Student: What is the target?

Tutor: It is a ParB N-terminal domain-containing protein from Vibrio parahaemolyticus, possibly just one domain of it. Every structure and binding outcome here is a prediction, and nothing is measured.

Student: The target sequence is: MMKHYTLEQIDPRQLVLDERFQSRQTQLIGNKADRAASINSRQRQLKNILTSIENGNGIREPIEAYEIYGELYVVSGFHRTEACHVFLKDNPSKVLSVPVKVYRGYTEAEAYLDSLTKNIEHRTRYSLRSV

The starting antibody Fv, numbered sequentially along each chain, is: VH: DVQLQESGPSLVKPSQTLSLTCSVTGDLFRRIRASWIRKFPGNRLEYMGYVQNYDVAYYNPSLKSRISITRDTSKNQYYLDLNSVTTEDTATYYCANGALIYWGQGTLVTVSA VL: DIVLTQSPATLSVTPGNSVSLSCRASQSISNRLHWYQQKSHESPRLLIKYASTRESGIPSRFRGRGRGTRFRLSINSVETEDFGMYFCQQSKTAPRTFGGGTKLEIK

This is the structural model for those sequences.
Amino acid sequence: MMKHYTLEQIDPRQLVLDERFQSRQTQLIGNKADRAASINSRQRQLKNILTSIENGNGIREPIEAYEIYGELYVVSGFHRTEACHVFLKDNPSKVLSVPVKVYRGYTEAEAYLDSLTKNIEHRTRYSLRSV
Amino acid sequence: DVQLQESGPSLVKPSQTLSLTCSVTGDLFRRIRASWIRKFPGNRLEYMGYVQNYDVAYYNPSLKSRISITRDTSKNQYYLDLNSVTTEDTATYYCANGALIYWGQGTLVTVSA
Amino acid sequence: DIVLTQSPATLSVTPGNSVSLSCRASQSISNRLHWYQQKSHESPRLLIKYASTRESGIPSRFRGRGRGTRFRLSINSVETEDFGMYFCQQSKTAPRTFGGGTKLEIK
């Protein structure tokens, strides 16, 4: 059965990044060269997304988040969210609103399981994409 | 079950830096966003700011030149530093999660010469 | 900043009677209004989130309603443990802000 969500415009400051919902693949890379390459790729993705936001192009693909204990935990769109956070840190007076699929009424375990599925699918589809 | 507890000095002199620690225990989401809130004499509450994953912080603009909120995830601790305090900073200081559901017990800090 | 104005400042009630507390926002905050209770020597306790949704463990005698700029918290058949301060808090626009509070006291 498909999970229910609402599509909302959310201030990214309300979105919580928890590393448990992020892919563990980059955390499990053991050799030095693979760790360095993963870090550099993440930094490049962040810079590309940040440039898009700075140019006014915003975030096109919705971020996905679960409401857990009244907070919105990101399960898809970690790099997009991180870029928004960096932008707002450097521009504290600016208002930014991004599209988010918000899932309510689900458990922490359901959110975690969904995050595993979405992170695998995202890596397969978008491994070479920016924003 | 999230438990938060504030600790630090109860008396600070004007012009000094007020420094407080929030210790968090008992929750699987140990990297939750931590907020600081203060309650002035007369029951006025002010949201001060938060820090979360990747050291992303938000500071209330009324405090932005004086406030720093940081964390040490290895210790499950969050920190508040408020610089250049005056007697107007006398308040009860609370830490809480980002949703403001779990609160510490609060600690009264008096700023006095 | 969004200013939240609570009224009345003090509300005296005999246990068993019902009361209604008001919170008005200086601009629309949709349903992003939350209600807290703070008893003497305690930390704030979340009662109602998103204007009308009770937090887990909150008795059904607490009911919230409203949207936009006008919000109310109702307490049906006030009990002795209900006396204390009540604050509204908005989360629509940063910074989060709180109302000035309503003191609920025994008549």

Where does it sit?

Tutor: Mainly across two target segments. One runs from R13 to Q22, mixing helix and loop. The other, I68 to Y73, has strands flanking a turn at Y69 and G70.

Student: Take heavy-chain F29Y with G98S. F29 nestles among target R20, F21, I68, Y69, Y73 and E108, and the G98 backbone hydrogen-bonds to target E71. Would these make the binder better?

Tutor: Probably not; it looks worse, with no reliable placement on the target. The snug pocket may resent a hydroxyl, or position 98 may lack room for a side chain.

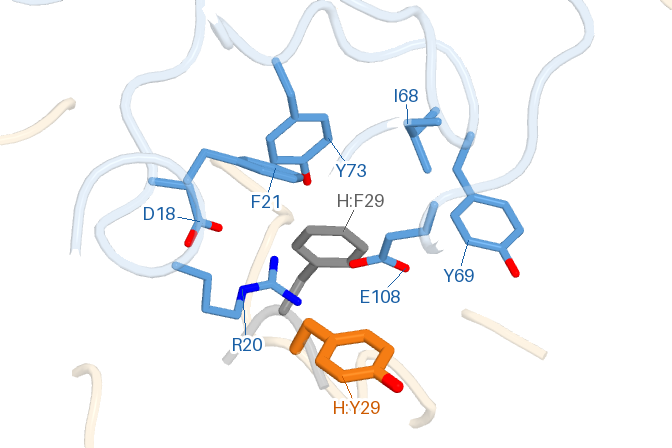
Heavy-chain F29Y, old side chain gray and new orange, with target residues including R20, F21 and Y73 in blue. Here and below, any dashes link polar atoms that lie close in one sampled model; some don't hold up in repeat predictions, and the text doesn't count them.

Student: Heavy-chain R33 hydrogen-bonds to the backbone of target R13, while N53 lies against target L17 and bonds to its backbone. Would R33Q with N53M tighten or loosen the grip?

Tutor: Loosen it, the prediction says, and the docking becomes uncertain. Methionine cannot replace the amide's hydrogen bond, a plausible cost, but neither substitution is isolated.

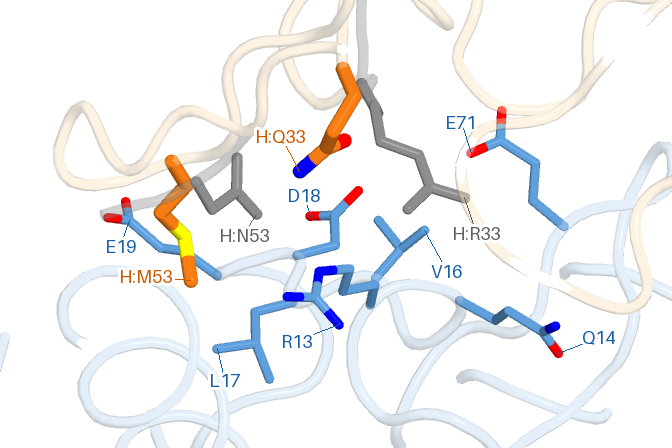
Heavy-chain R33Q and N53M laid onto the incumbent's pose, near target R13, V16 and L17.

Student: Should I expect heavy-chain Y54R and G98I, plus light-chain S91W, to boost binding? Y54 rests on target L17 and hydrogen-bonds to Q22, G98 holds target E71, and S91 grazes target Q14.

Tutor: No, expect a decline. No convincing complex emerges. Losing the ring on L17 or crowding either small position could explain it.

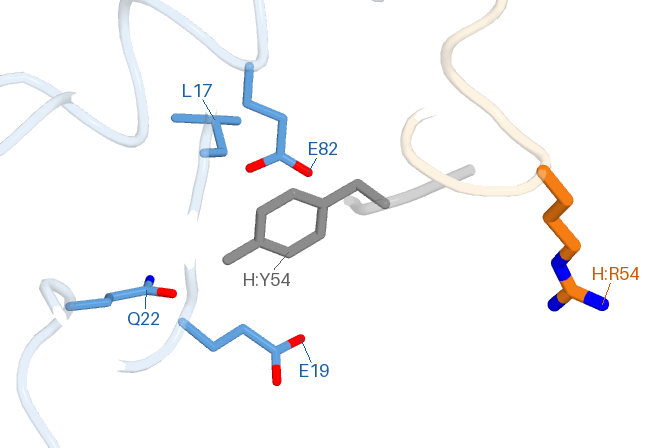
Heavy-chain Y54R laid onto the incumbent's pose, near target L17, E19 and Q22.

Student: Is heavy-chain Y50N with Y54Q tolerated without loss of affinity? Y50 only brushes target R13, and Y54 has its L17 and Q22 contacts.

Tutor: No, predicted affinity is lost, along with any dependable pose. Both rings become smaller amides, which may leave too little surface to pack with.

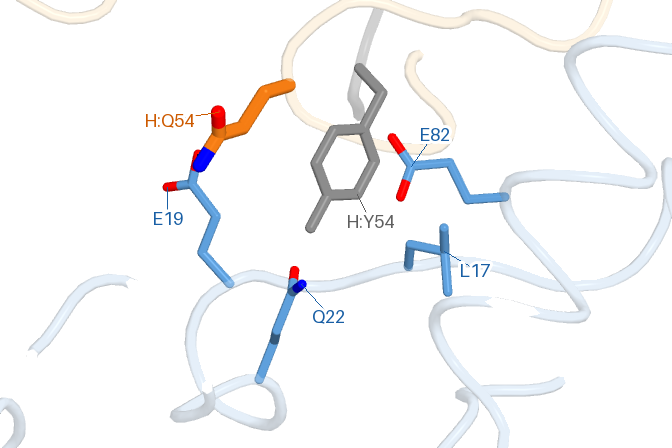
Heavy-chain Y54Q beside target L17, E19 and Q22.

Student: Heavy-chain N97 hydrogen-bonds to target E71. Would N97Y alone make the binder better?

Tutor: Probably not; it looks worse, and the antibody finds no clear seat. This loss belongs to one substitution. Tyrosine is probably too bulky to stand in for a short amide beside the target's turn.

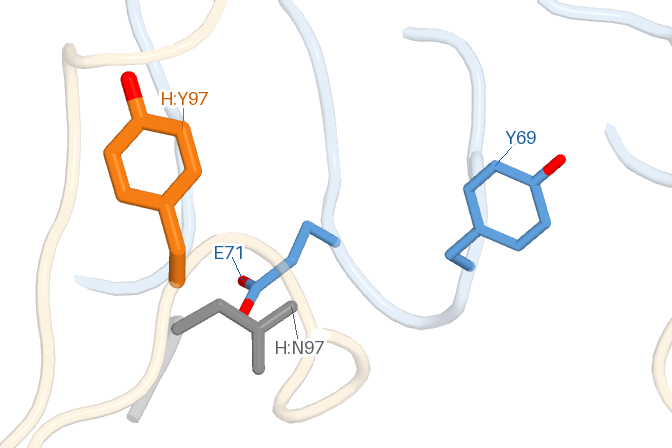
Heavy-chain N97Y beside target Y69 and E71.

Student: Would heavy-chain F29V, Y58H and N97S tighten or loosen the grip? F29 fills its pocket, Y58 leans on target R13, and N97 bonds to target E71.

Tutor: Likely loosen it; the placement is again doubtful. Valine may underfill the pocket and serine may fall short of E71, though I cannot divide the blame among the three.

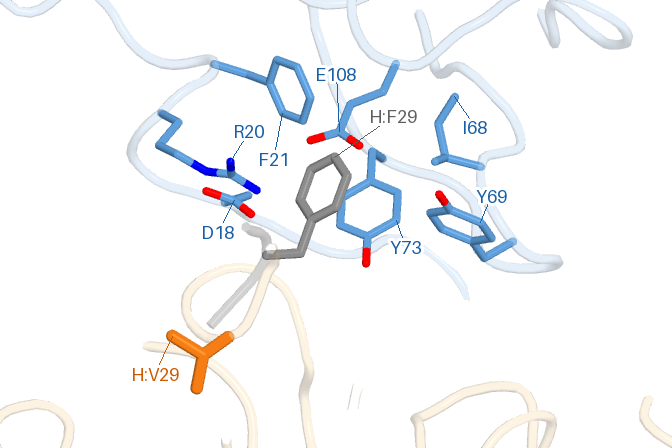
Heavy-chain F29V laid onto the incumbent's pose, among target R20, F21, I68 and Y73.

Student: Heavy-chain A99 sits against target G70 and E71, bonding to E71 through its backbone, and N53 holds target L17. Should I expect N53W with A99R to boost binding?

Tutor: No, expect a decline, with no trustworthy pose. Arginine might seem a natural partner for E71, but both substitutions add bulk where the chains approach closely.

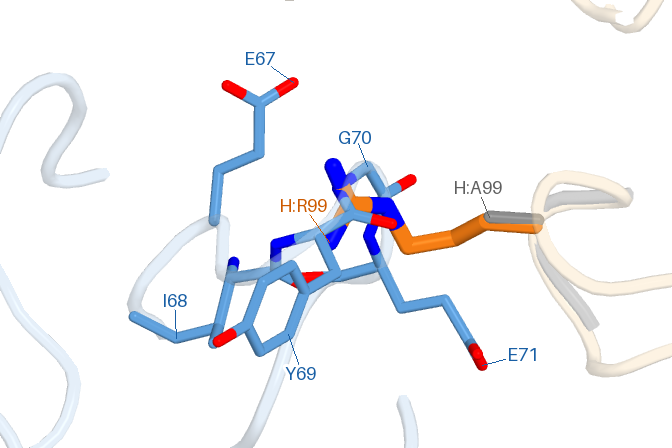
Heavy-chain A99R laid onto the incumbent's pose, near target Y69, G70 and E71.

Student: Heavy-chain R30 has no consistent target contact. Is R30A tolerated?

Tutor: Yes, with predicted affinity about unchanged. Alanine makes no lasting contact either, though heavy-chain R33 adds a bond to the backbone of target Q14. The long side chain seems dispensable. The starting design remains the incumbent.

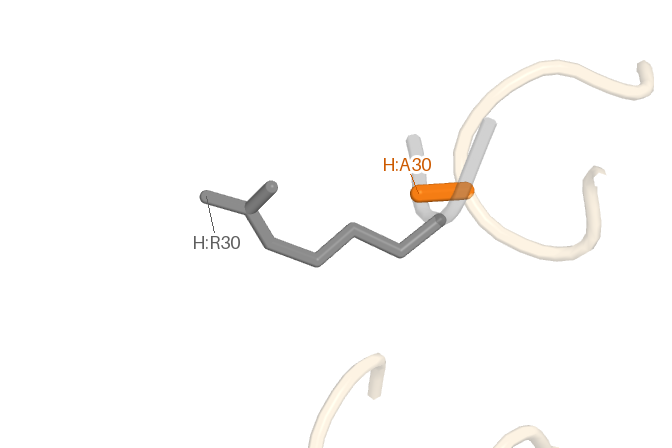
Heavy-chain R30A, with no target residue close enough to draw.

Student: Would heavy-chain Y50W with G98D make the binder better? Y50 skims target R13, and G98 has its backbone bond to target E71.

Tutor: Probably not; it looks worse, and its position is unresolved. Aspartate could repel E71, or tryptophan could crowd R13. Every G98 replacement so far accompanies a predicted loss, though always alongside other substitutions.

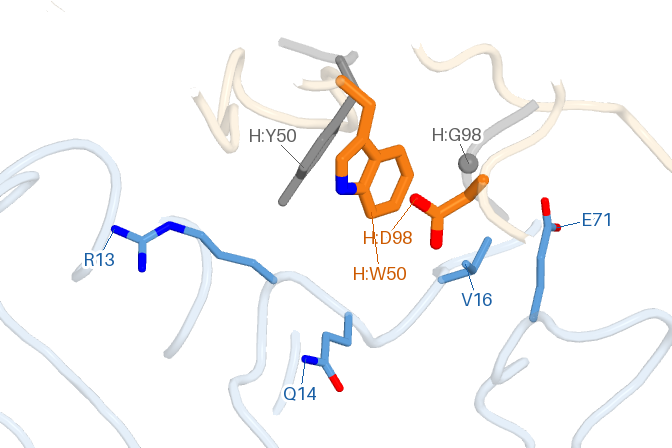
Heavy-chain G98D and Y50W with target R13, Q14, V16 and E71.

Student: Light-chain A94, in CDR-L3, makes no stable contact with the target. Would A94M tighten or loosen the grip?

Tutor: Tighten it, by a large predicted margin, and this mutant becomes the incumbent. Methionine packs against target R13. Arginine has a hydrocarbon stem beneath its charged tip, and a flexible, nonpolar side chain can plausibly cover surface that alanine cannot reach. Meanwhile heavy-chain Y54 gains a bond to the backbone of target E19, and N53 stops packing on L17.

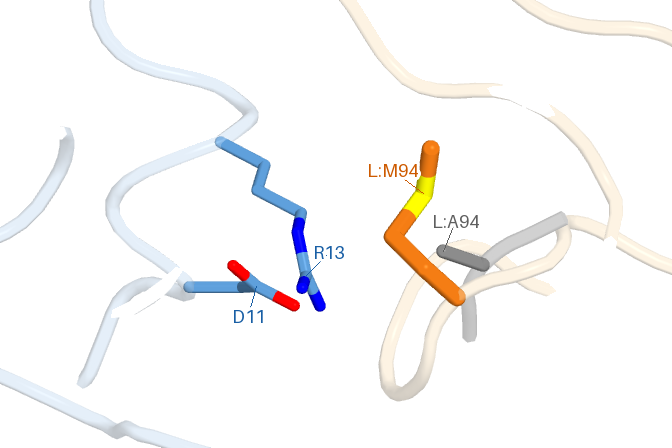
Light-chain A94M beside target D11 and R13.

Student: Heavy-chain R33 now bonds to the target R13 backbone, touches Q14 and forms a salt bridge with E71. Heavy-chain Y58 rests on R13, and light-chain framework K49 grazes target E67. Should I expect R33H, Y58L and K49L to boost binding?

Tutor: No, expect little change, so the incumbent stays. The pose shifts: H33 meets target V16 and hydrogen-bonds to E71, L58 still covers R13, and L49 reaches Y69. Heavy-chain Y50 loses its packing on R13, and Y54 trades L17 and E19 for target E82. Gains and losses seem to cancel.

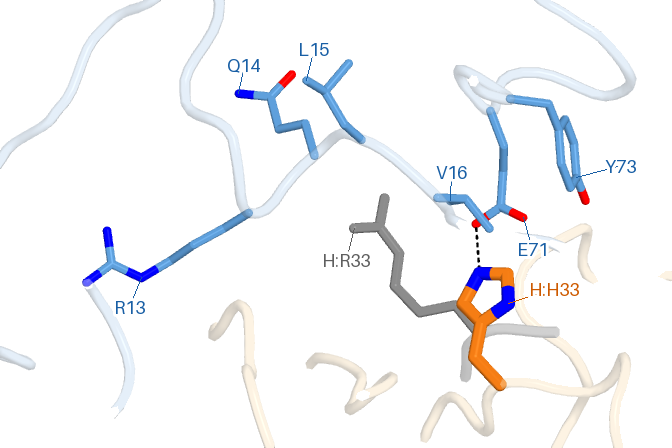
Heavy-chain R33H near target R13, V16 and E71.

Student: Light-chain R32 forms a salt bridge with target E8, and light-chain T93 just reaches target V95. Is R32K with T93R tolerated?

Tutor: Yes, and predicted affinity even improves, giving a new incumbent. K32 keeps the salt bridge, though it sits near the like charge of target R104. R93 packs against V95, and light-chain R96 gains a hydrogen bond to target Q14. Longer reach at 93 may help, but the credit belongs to the pair.

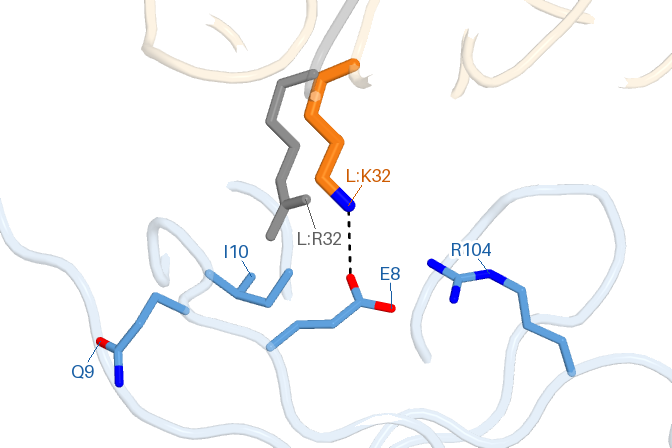
Light-chain R32K with target E8, Q9, I10 and R104.

Student: Heavy-chain I101 now only skims target Y69 and G70. Would I101F make the binder better?

Tutor: Probably not; it looks worse. The ring settles on G70, and heavy-chain N97 regains its bond to E71. But heavy-chain R33 loses its hold on target R13 and Q14, and Y50 comes off R13. The extra bulk may pay for a local contact by disturbing the other segment.

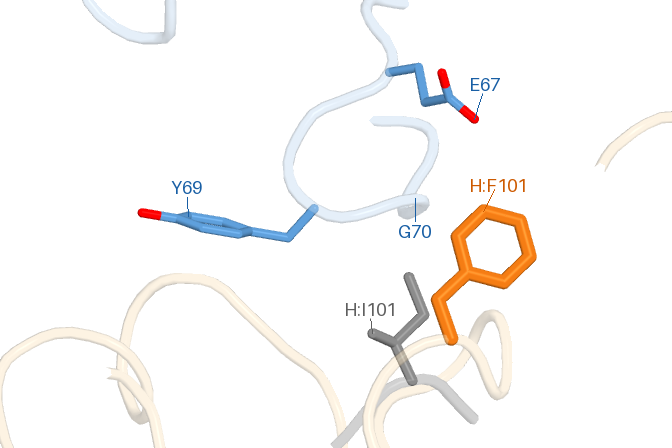
Heavy-chain I101F beside target E67, Y69 and G70.

Student: In the incumbent, heavy-chain R30 lies against target Y69 and hydrogen-bonds to it, while N97 lightly touches Y69 and E71. Would R30N with N97Y tighten or loosen the grip?

Tutor: Loosen it, as modelled. N30 still packs on Y69, but Y97 finds no steady partner. The bonds from heavy-chain G98 to E71 and light-chain R96 to Q14 disappear. I suspect the tyrosine, since it also hurts on its own.

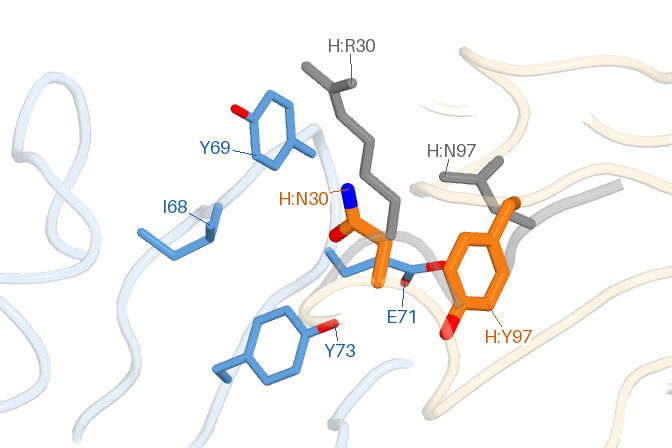
Heavy-chain R30N and N97Y near target Y69, E71 and Y73.

Student: Should I expect heavy-chain I32N, R33Q and I101F to boost binding? I32 rests on target Y73, R33 engages target R13, Q14, V16 and E71, and I101 skims Y69 and G70.

Tutor: Yes, a boost is likely, and this becomes the incumbent. N32 stays against Y73 and hydrogen-bonds to both it and target D18. Q33 only brushes V16 and E71, while F101 covers G70. Heavy-chain Q52 gains packing on V16 and light-chain M94 on Q14, although light-chain R96 loses its Q14 bond.

Asparagine may satisfy polar groups that isoleucine cannot, but it is never tested alone. R33Q and I101F each appear in a poorer mutant earlier, so context seems to matter. Perhaps the ring fits better once the long arginine is gone.

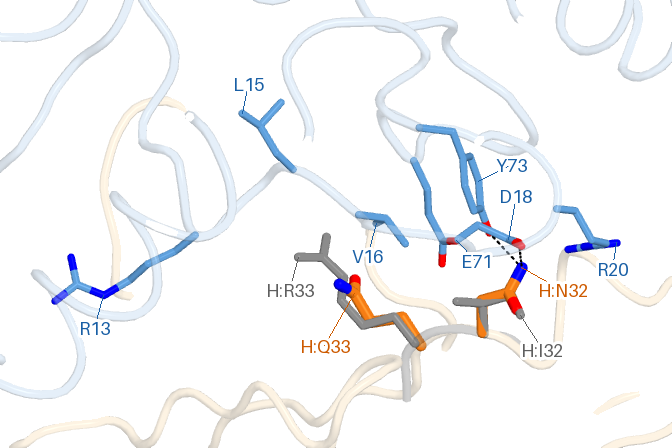
Heavy-chain R33Q and I32N among target V16, D18, E71 and Y73.

Student: Heavy-chain L28 and A57 have no regular target contacts in this incumbent, and R30 lies on target Y69. Are L28S, R30A and A57T tolerated?

Tutor: Yes, with predicted affinity about the same. S28 hydrogen-bonds to target R20, A30 still touches Y69, and T57 stays uninvolved. Heavy-chain D1 and N97 gain bonds to Y69 and E71, while Q52 loses one to the L17 backbone. These may offset each other, and the incumbent stands.

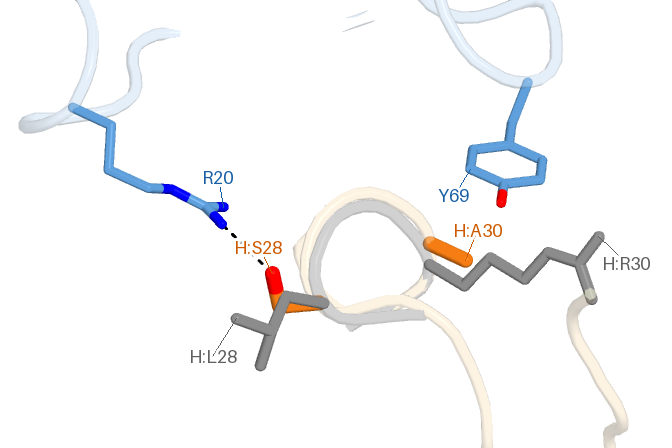
Heavy-chain R30A and L28S beside target R20 and Y69.

Student: Would heavy-chain L28S and R30A with light-chain K92I make the binder better? L28 is again idle, R30 touches target Y69, and K92 grazes target Q9 and Q14.

Tutor: Probably not; it looks unchanged. S28 bonds to R20 through backbone and side chain, A30 keeps Y69, and I92 only brushes target D11 and Q14. The D1 and N97 bonds appear again, but light-chain M94 slips off Q14. The contacts do not explain why the added bonds bring nothing, and the incumbent stays.

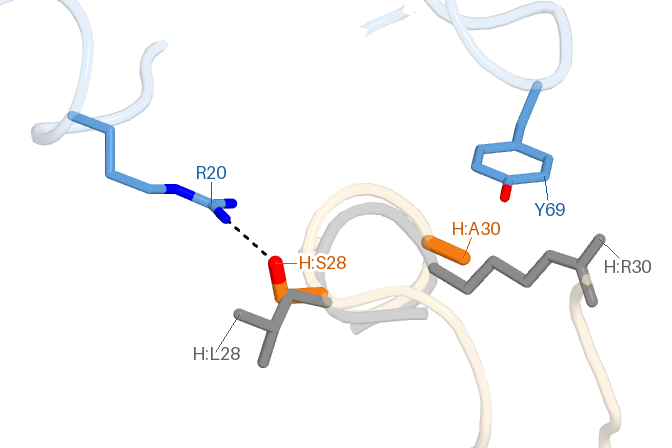
Heavy-chain R30A and L28S with target R20 and Y69.

Student: Which design is best overall?

Tutor: The one carrying light-chain R32K, T93R and A94M with heavy-chain I32N, R33Q and I101F. It is predicted to bind far better than the start, with a confidently modelled interface.

Its sequence is: VH: DVQLQESGPSLVKPSQTLSLTCSVTGDLFRRNQASWIRKFPGNRLEYMGYVQNYDVAYYNPSLKSRISITRDTSKNQYYLDLNSVTTEDTATYYCANGALFYWGQGTLVTVSA VL: DIVLTQSPATLSVTPGNSVSLSCRASQSISNKLHWYQQKSHESPRLLIKYASTRESGIPSRFRGRGRGTRFRLSINSVETEDFGMYFCQQSKRMPRTFGGGTKLEIK

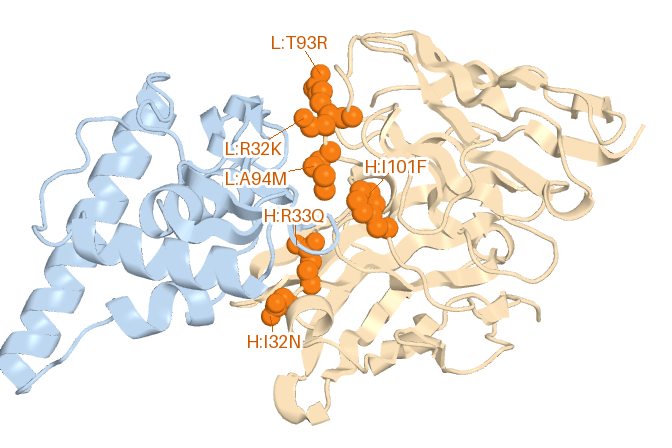
The final complex, target pale blue and binder pale orange, with side chains that differ from the start as orange spheres.

Student: What does this target want from a binder?

Tutor: The predictions favor packing around target R13 from heavy-chain Y50 and Y58 and light-chain M94, that long nonpolar side chain being the clearest single gain. They favor keeping heavy-chain F29 in the pocket of target R20, F21, I68 and Y73, and Y54 on target L17. Heavy-chain amides suit the polar groups between: N32 at target D18 and Y73, and Q52 and N53 along the L15 to L17 backbone. Compact heavy-chain N97, G98 and A99 suit the Y69 to E71 turn, and a positive light-chain residue 32 pairs with target E8.

They disfavor tyrosine at heavy-chain 97 and, less certainly, replacing F29, N53, Y54 or G98. Heavy-chain F101 is favored only alongside N32 and Q33, and extra hydrogen bonds from heavy-chain 28 to target R20 come with no predicted gain.